User: How can a binder grip a surface where exposed hydrophobic side chains and open backbone groups lie among charged residues? My target is a bacterial putative pre-16S rRNA nuclease, and the binder is an 84-residue minibinder.

Target: MRLLGIDYGKKRVGLAISDEEGRFAFPHAIIANDKRLLEVVQNICLEKGVREIVIGESRDYEGKENIIMKHVHAFKKILEEKTGLLVHLEPEFLTSRQARPVKTGPKRQARKMKAEQKRPLDDSAAAIILQSFLDKKRESNT

Starting binder: MSPRARRTYERVRGKIKYVLEHDEFTPEVKRGTFGMIALYMKDIGDDELGRLTRRHLRRYERDPTLRVAEEGFREILRAVEERL

Predicted complex (target, then binder):
């Protein structure tokens, strides 16, 4: 059973595809978040024989909704309607929740921003999201 | 070793073996796989393997050949297997 993972971003969307048996997630593509997003995702699902979709869910520690999650929920809804596929949300916990902000200074803040910008490419992040879902699914079936 | 770290190493081992055994992966997918492994190593706090993985990622970005990818994946695989 092949699955699609999605890292939904404001400007770009990362995509990941699993193997046919749903064991390993691999980065697939980075595409623009524009009017064609739905069409591109639908075509990939048909071409690859995708049976289920997983979208990353970003939440603050306090669990408050953010603007991007409003767009994610709207996209999930239309994607389910257009594909007929089940779309799951997979929680992403911020890995930097234990990290403290570096104390002030534009130069120090710029250096921190550079380090954070060198974090994952969007398709690698999508693959991690999808892999997390696949791992949980396998543990549930044992 | 924590159960989370063990699962992460086992996952990385399986992914690398799969990539090495299959020839349908594009350079973009291989580059993304290096990036994904580096994120896993950061997440479990393996700074040494994280640095090794990022070094191979940079080499592959400069020279996206099959040889550079395979050398990188095999070295990372060896390091993962030593931890398991």
């Amino acid at each position: 059973m092949r699955l699609l993972g999605i890292d939904y971003g404001k400007k770009r969307v990362g995509l990941a595809i699993s193997d046919e048996e749903g064991r390993f997630a691999f980065p697939h593509a980075i595409i623009a978040n524009d009017k064609r997003l739905l069409e591109v995702v639908q075509n990939i699902c048909l071409e690859k024989g995708v049976r289920e979709i997983v979208i990353g869910e970003s939440r603050d520690y306090e669990g408050k909704e953010n603007i991007i999650m409003k767009h994610v929920h709207a996209f999930k809804k239309i994607l389910e309607e257009k594909t007929g596929l089940l779309v799951h949300l997979e929680p992403e916990f911020l890995t930097s929740r234990q990290a403290r902000p570096v104390k002030t200074g534009p130069k120090r803040q710029a250096r921190k921003m550079k380090a954070e910008q060198k974090r994952p490419l969007d398709d690698s992040a999508a693959a991690i999201i999808l892999q997390s879902f696949l791992d949980k699914k396998r543990e549930s079936n044992t | 070793m924590s159960p989370r770290a063990r699962r992460t190493y086992e996952r990385v081992r399986g992914k690398i073996k799969y990539v090495l055994e299959h020839d349908e992966f594009t350079p973009e997918v291989k580059r993304g796989t290096f990036g994904m492994i580096a994120l896993y190593m950061k997440d479990i706090g393996d700074d040494e393997l994280g640095r090794l993985t990022r070094r191979h990622l940079r080499r592959y970005e400069r020279d996206p050949t099959l040889r550079v990818a395979e050398e990188g994946f095999r070295e990372i695989l060896r390091a993962v297997e030593e931890r398991l």

Advisor: It has to cover the greasy parts while suiting the polar groups around them. The binder's first helix and the following loop lie against target Phe24 and Phe26, while its second helix meets target Ala127 and Ile128. All structures and outcomes here are computed, not measured, and reflect how a prediction model rates each variant's interface.

User: Taking the best design so far as the baseline each time, what does D43L do?

Advisor: Binder Asp43, in the second helix, only grazes target Thr95. The variant scores level with the baseline and is not kept. Leucine finds no lasting partner on the target.

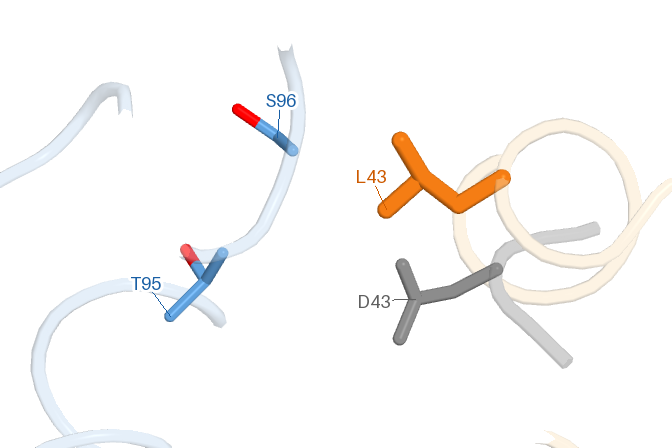
D43L is shown near target Thr95 and Ser96, with the old side chain gray, the new one orange and target residues blue. In every panel, a dashed line is a polar contact in that particular model; the text goes by what most predictions agree on, which may be fewer bonds.

User: What about R11I?

Advisor: Binder Arg11, in the first helix, rests against target Gln131 and forms a salt bridge with Asp135. Predicted binding is about the same, so arginine stays. Isoleucine touches both residues, suggesting that the bridge is dispensable.

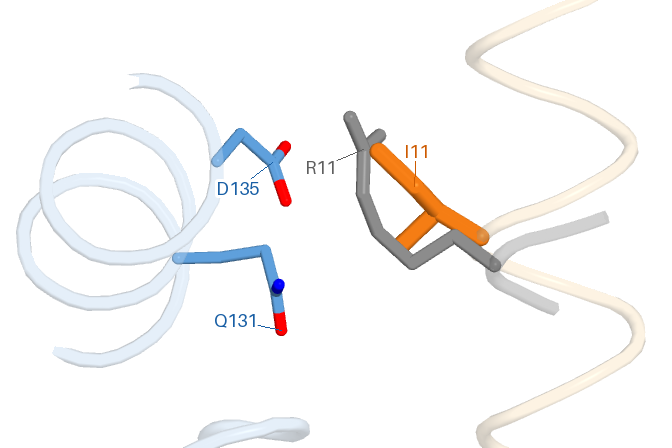
R11I is shown beside target Gln131 and Asp135.

User: And V29L?

Advisor: Binder Val29, in the second helix, brushes target Phe26 and Pro27. The calculation disfavors this change, and it is dropped. No reliable pose emerges, so contacts cannot explain the result.

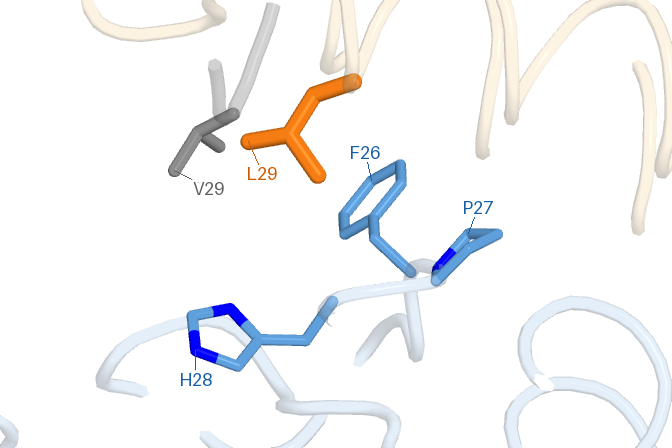
V29L is shown with target Phe26, Pro27 and His28.

User: How does K15M fare?

Advisor: Binder Lys15, in the first helix, lies against target Phe24 and hydrogen-bonds to Gln131 and the Ala25 backbone. The variant is predicted to bind far better and becomes the baseline. Methionine keeps only the Phe24 contact, while binder Glu28 and Arg31 now reach target Arg119. It probably covers the aromatic ring without the cost of stripping water from a charge, a cost that lysine's hydrogen bonds may not repay.

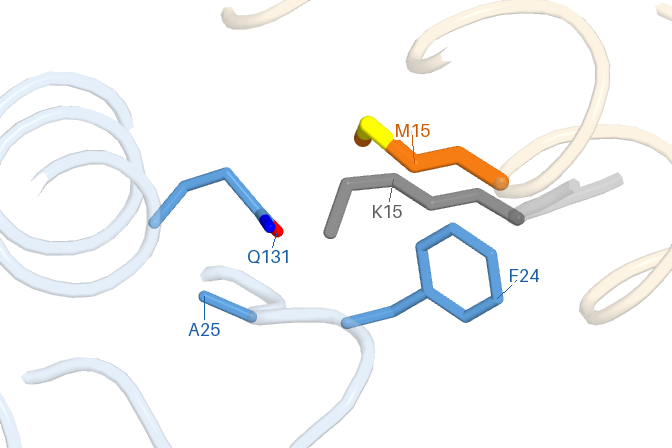
K15M is shown with target Phe24, Ala25 and Gln131.

User: What happens with V29S?

Advisor: Binder Val29 still only skims target Phe26 and Pro27. Serine scores above the baseline and is carried forward. It hydrogen-bonds to the backbone of target Pro27. Binder Glu28 trades its salt bridge with target Arg119 for a bond to the Ile30 backbone, and binder Met15 and Met36 reach target Phe26 and Pro27, respectively. Either the hydroxyl or the smaller size could help the helix settle against the strand.

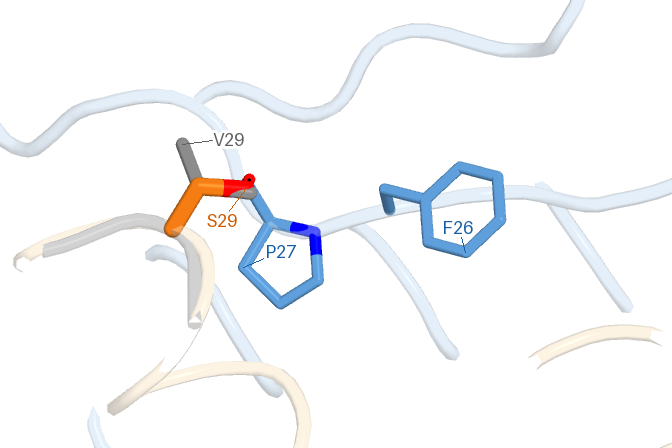
V29S is shown near target Phe26 and Pro27, with the old binder laid onto the new pose.

User: And F25W?

Advisor: Binder Phe25, in the loop, leans on target Phe26. Tryptophan is predicted to bind worse and is set aside. It still meets Phe26, but binder Glu28 loses its bond to target Ile30, so the larger ring may nudge the neighboring helix out of place.

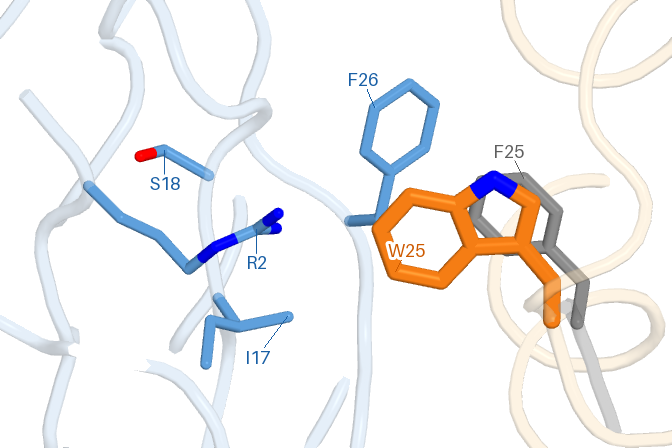
F25W is shown with target Arg2, Ile17, Ser18 and Phe26.

User: What does D43E do?

Advisor: Binder Asp43 has no stable target contact in this baseline. The calculation favors neither residue, so aspartate remains. Glutamate extends the same charge farther but still engages nothing.

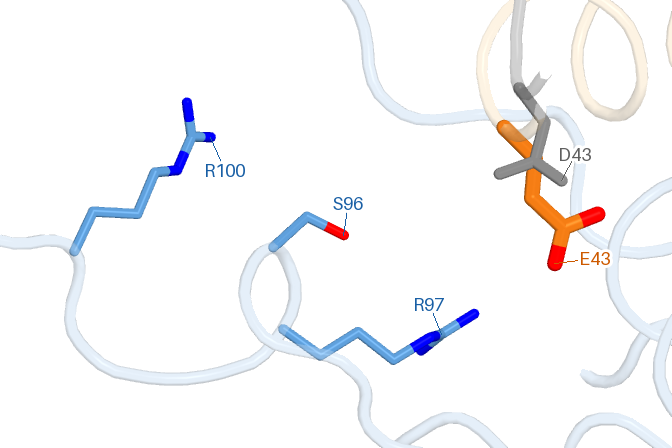
D43E is shown near target Ser96, Arg97 and Arg100.

User: How about S29L?

Advisor: Binder Ser29 hydrogen-bonds to the backbone of target Pro27. The variant scores far below the baseline and is discarded. Leucine presses against target Pro27 and His28, and both the serine's bond and the one from binder Glu28 to target Ile30 disappear. Its bulk probably props the helix away from the strand.

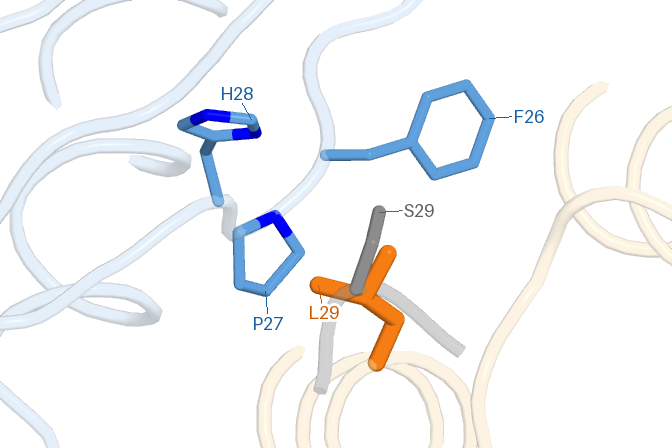
S29L is shown with target Phe26, Pro27 and His28.

User: And E28G?

Advisor: Binder Glu28, in the second helix, bonds to the backbone of target Ile30 but sits near the similarly charged Asp123. Glycine is disfavored by the calculation, so glutamate stays. Only a faint contact with Asp123 remains. Losing the hydrogen bond likely outweighs any relief from repulsion, and glycine may also loosen the helix.

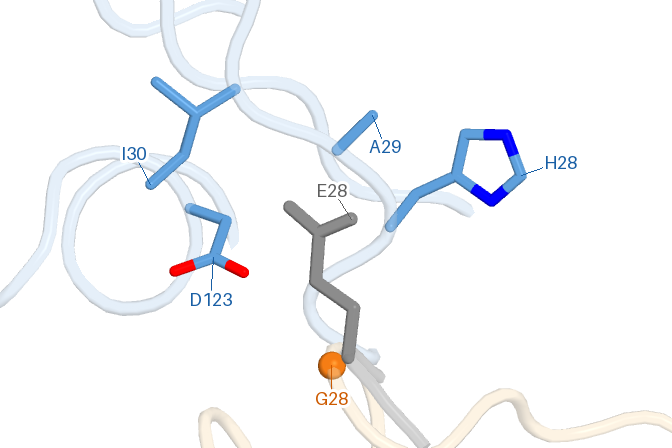
E28G is shown with target His28, Ala29, Ile30 and Asp123.

User: What about R4L?

Advisor: Binder Arg4, in the first helix, makes no persistent contact with the target. Predicted binding holds steady, and the change is not adopted. Leucine makes none either, as expected for a position outside the interface.

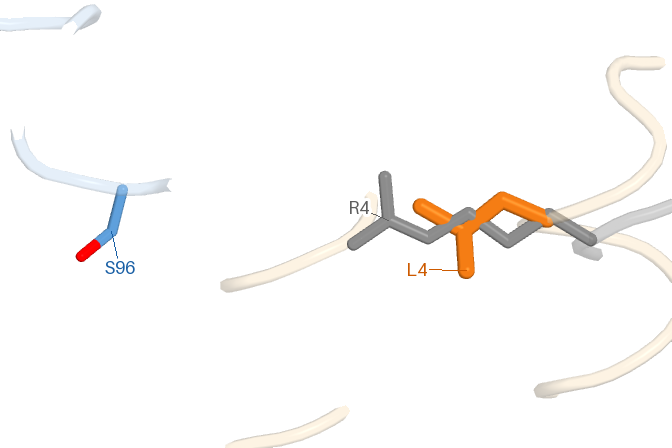
R4L is shown with target Ser96.

User: How does D43S fare?

Advisor: Binder Asp43 still lacks a regular partner. Serine is favored by the calculation and joins the baseline. It has no regular partner either, although binder Tyr18 gains contact with target Phe24, binder Leu39 with target Ser124, and binder Arg31 with the target Pro120 backbone. The effect may be indirect, and local contacts do not explain it. Charge removal alone seems insufficient, since leucine makes no difference in the starting design.

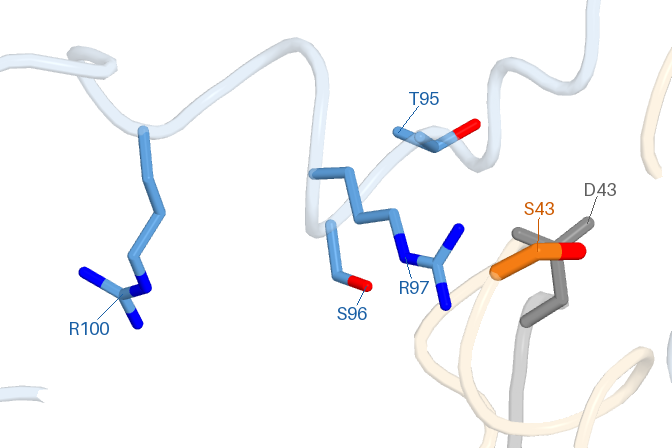
D43S is shown near target Thr95, Ser96, Arg97 and Arg100.

User: And M36L?

Advisor: Binder Met36, in the second helix, touches target Pro27, Ser124, Ala127 and Ile128, and its backbone hydrogen-bonds to Ser124. The variant is predicted to bind better and becomes the baseline. Leucine keeps just Pro27 and Ile128. Among other shifts, binder Glu24 gains a salt bridge with target Arg2, while binder Arg31 and Gly32 lose hydrogen bonds. A less flexible hydrophobic side chain may cost less to hold in place, even though it touches fewer residues.

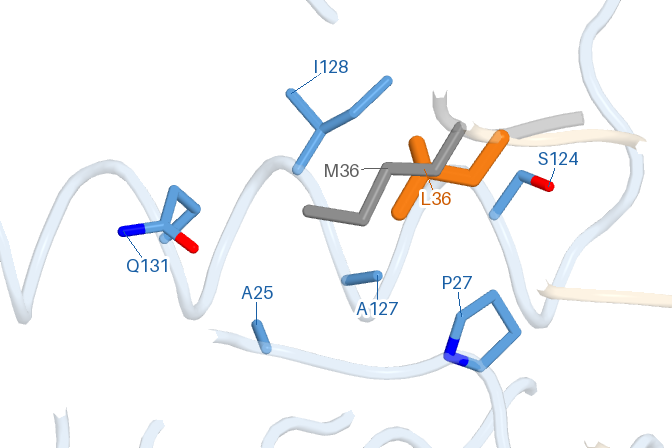
M36L is shown with target Pro27, Ser124, Ala127 and Ile128.

User: What does F25I do?

Advisor: Binder Phe25 sits against target Phe26. Isoleucine scores about the same and is not kept. It has no sustained target contact, and the bridge from binder Glu24 to target Arg2 is lost, so neither interaction appears essential.

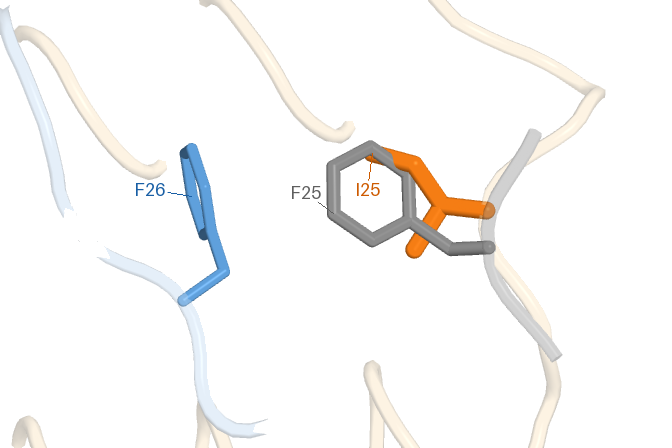
F25I is shown beside target Phe26.

User: How about R11K?

Advisor: Binder Arg11 now touches target Phe24 and Gln131 and pairs with Asp135. The prediction hardly moves, leaving arginine in place. Lysine reproduces these contacts, plausibly because it also carries a positive charge on a long chain.

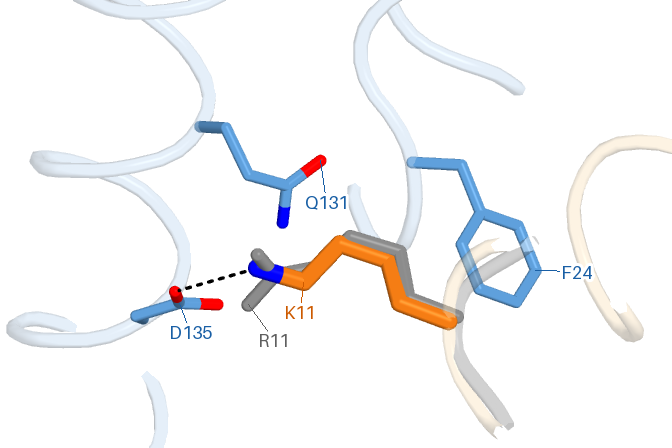
R11K is shown with target Phe24, Gln131 and Asp135.

User: And S29A?

Advisor: Binder Ser29 holds its hydrogen bond to the target Pro27 backbone. Alanine scores on a par with it, so serine stays. The methyl group only grazes target Pro27 and His28 and cannot form that bond. With valine below serine and leucine disfavored twice, small size seems to matter more than the hydroxyl.

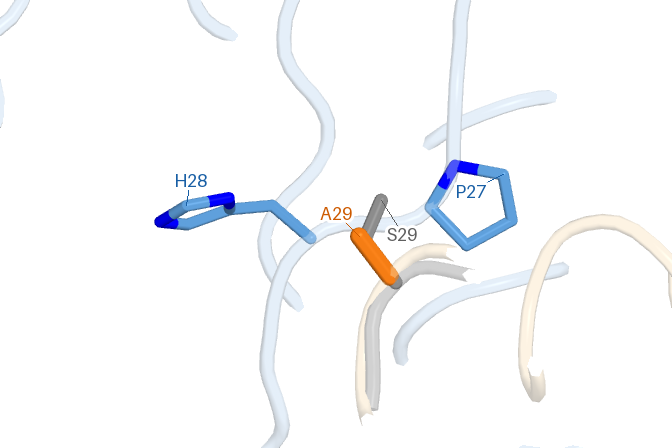
S29A is shown beside target Pro27 and His28.

User: What happens with Y18Q?

Advisor: Binder Tyr18, in the first helix, lies across target Asp19 and Phe26. Predicted binding is similar, and tyrosine is retained. Glutamine touches both, along with target Phe24, suggesting that this surface can be covered without an aromatic ring.

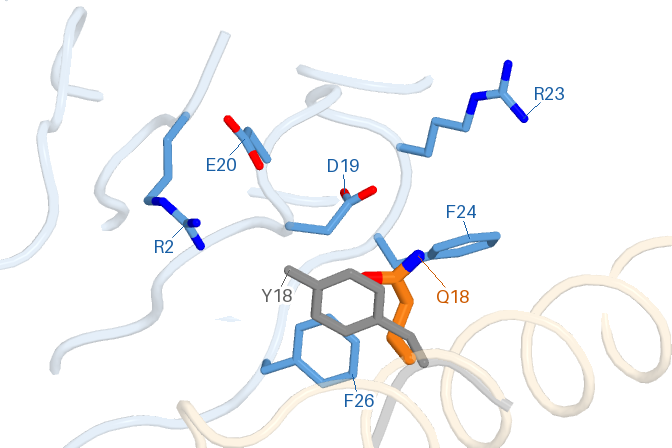
Y18Q is shown with target residues including Asp19, Glu20, Phe24 and Phe26.

User: What about L36F?

Advisor: Binder Leu36 nestles against target Pro27 and Ile128. The calculation rates the two designs alike, so leucine remains. Phenylalanine keeps both contacts and adds target Ala127. The patch apparently has room for a larger hydrophobic group but gains little from it.

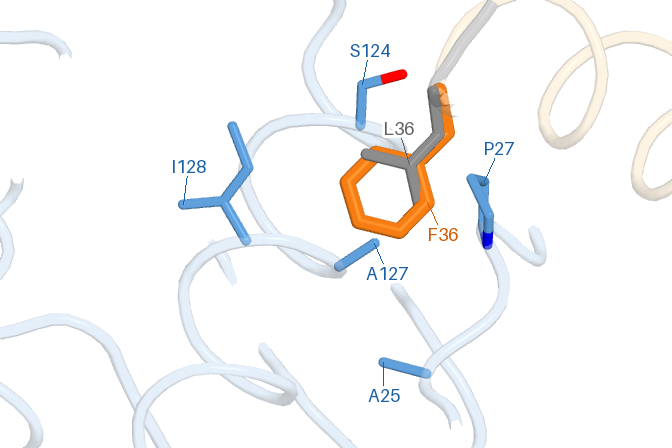
L36F is shown with target Ala25, Pro27, Ser124, Ala127 and Ile128.

User: And E24D?

Advisor: Binder Glu24, in the loop, pairs with target Arg2 and lies near the negative Glu20. The variant ties with the baseline and is not adopted. The shorter aspartate loses the bridge and only brushes target Lys48, while binder Tyr18 gains a hydrogen bond to target Glu20. These shifts may cancel, or each may matter little.

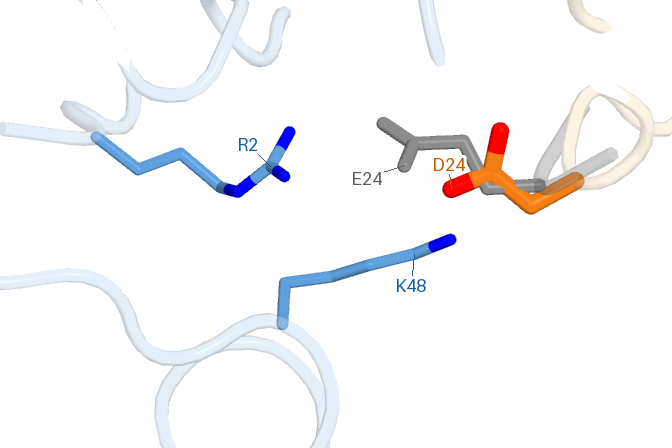
E24D is shown with target Arg2 and Lys48.

User: How does R11M fare?

Advisor: Binder Arg11 meets target Phe24 and Gln131 and bridges to Asp135. Computed binding is essentially unchanged, so arginine stays. Methionine keeps Phe24 and Gln131 without the bridge, again implying that the charge is optional.

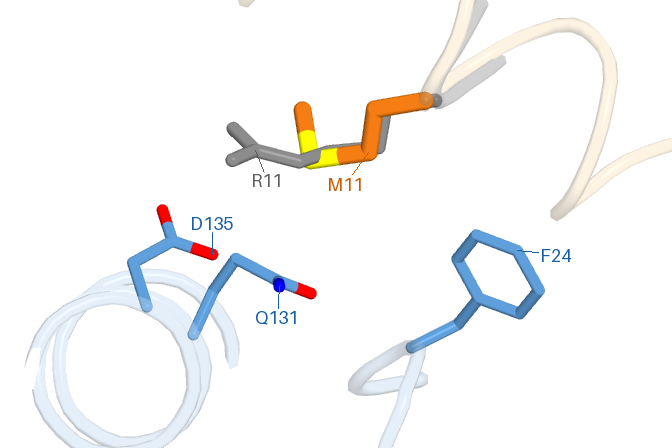
R11M is shown with target Phe24, Gln131 and Asp135.

User: Which design ranks highest overall?

Advisor: The one carrying K15M/V29S/M36L/D43S. It is predicted to bind far better than the start, and its interface is modelled with confidence.

Final binder: MSPRARRTYERVRGMIKYVLEHDEFTPESKRGTFGLIALYMKSIGDDELGRLTRRHLRRYERDPTLRVAEEGFREILRAVEERL

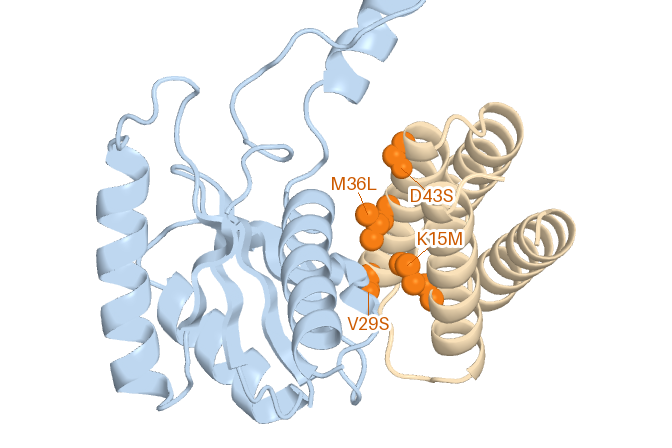
The final complex is shown with the target pale blue, the binder pale orange and the side chains changed by K15M/V29S/M36L/D43S as orange spheres.

User: What does this target want from a binder?

Advisor: The predictions favor hydrophobic cover over two patches and a close approach to the target's strand. At binder position 15, methionine suits target Phe24 and Phe26 far better than lysine, with binder Tyr18, Val19 and Phe25 also surrounding Phe26. At binder position 36, leucine or phenylalanine suits target Pro27 and Ile128. Along the strand, the calculation prefers a small residue, serine or alanine, at binder position 29, and a glutamate at 28 that can reach the target Ile30 backbone. Serine is also favored at binder position 43, for unclear reasons.

On the binder, the predictions argue against lysine at 15, leucine or valine at 29, tryptophan at 25 and glycine at 28. Positions 4, 11, 18 and 24 tolerate the changes tried, so the peripheral salt bridges appear to count for less than a snug, largely hydrophobic center.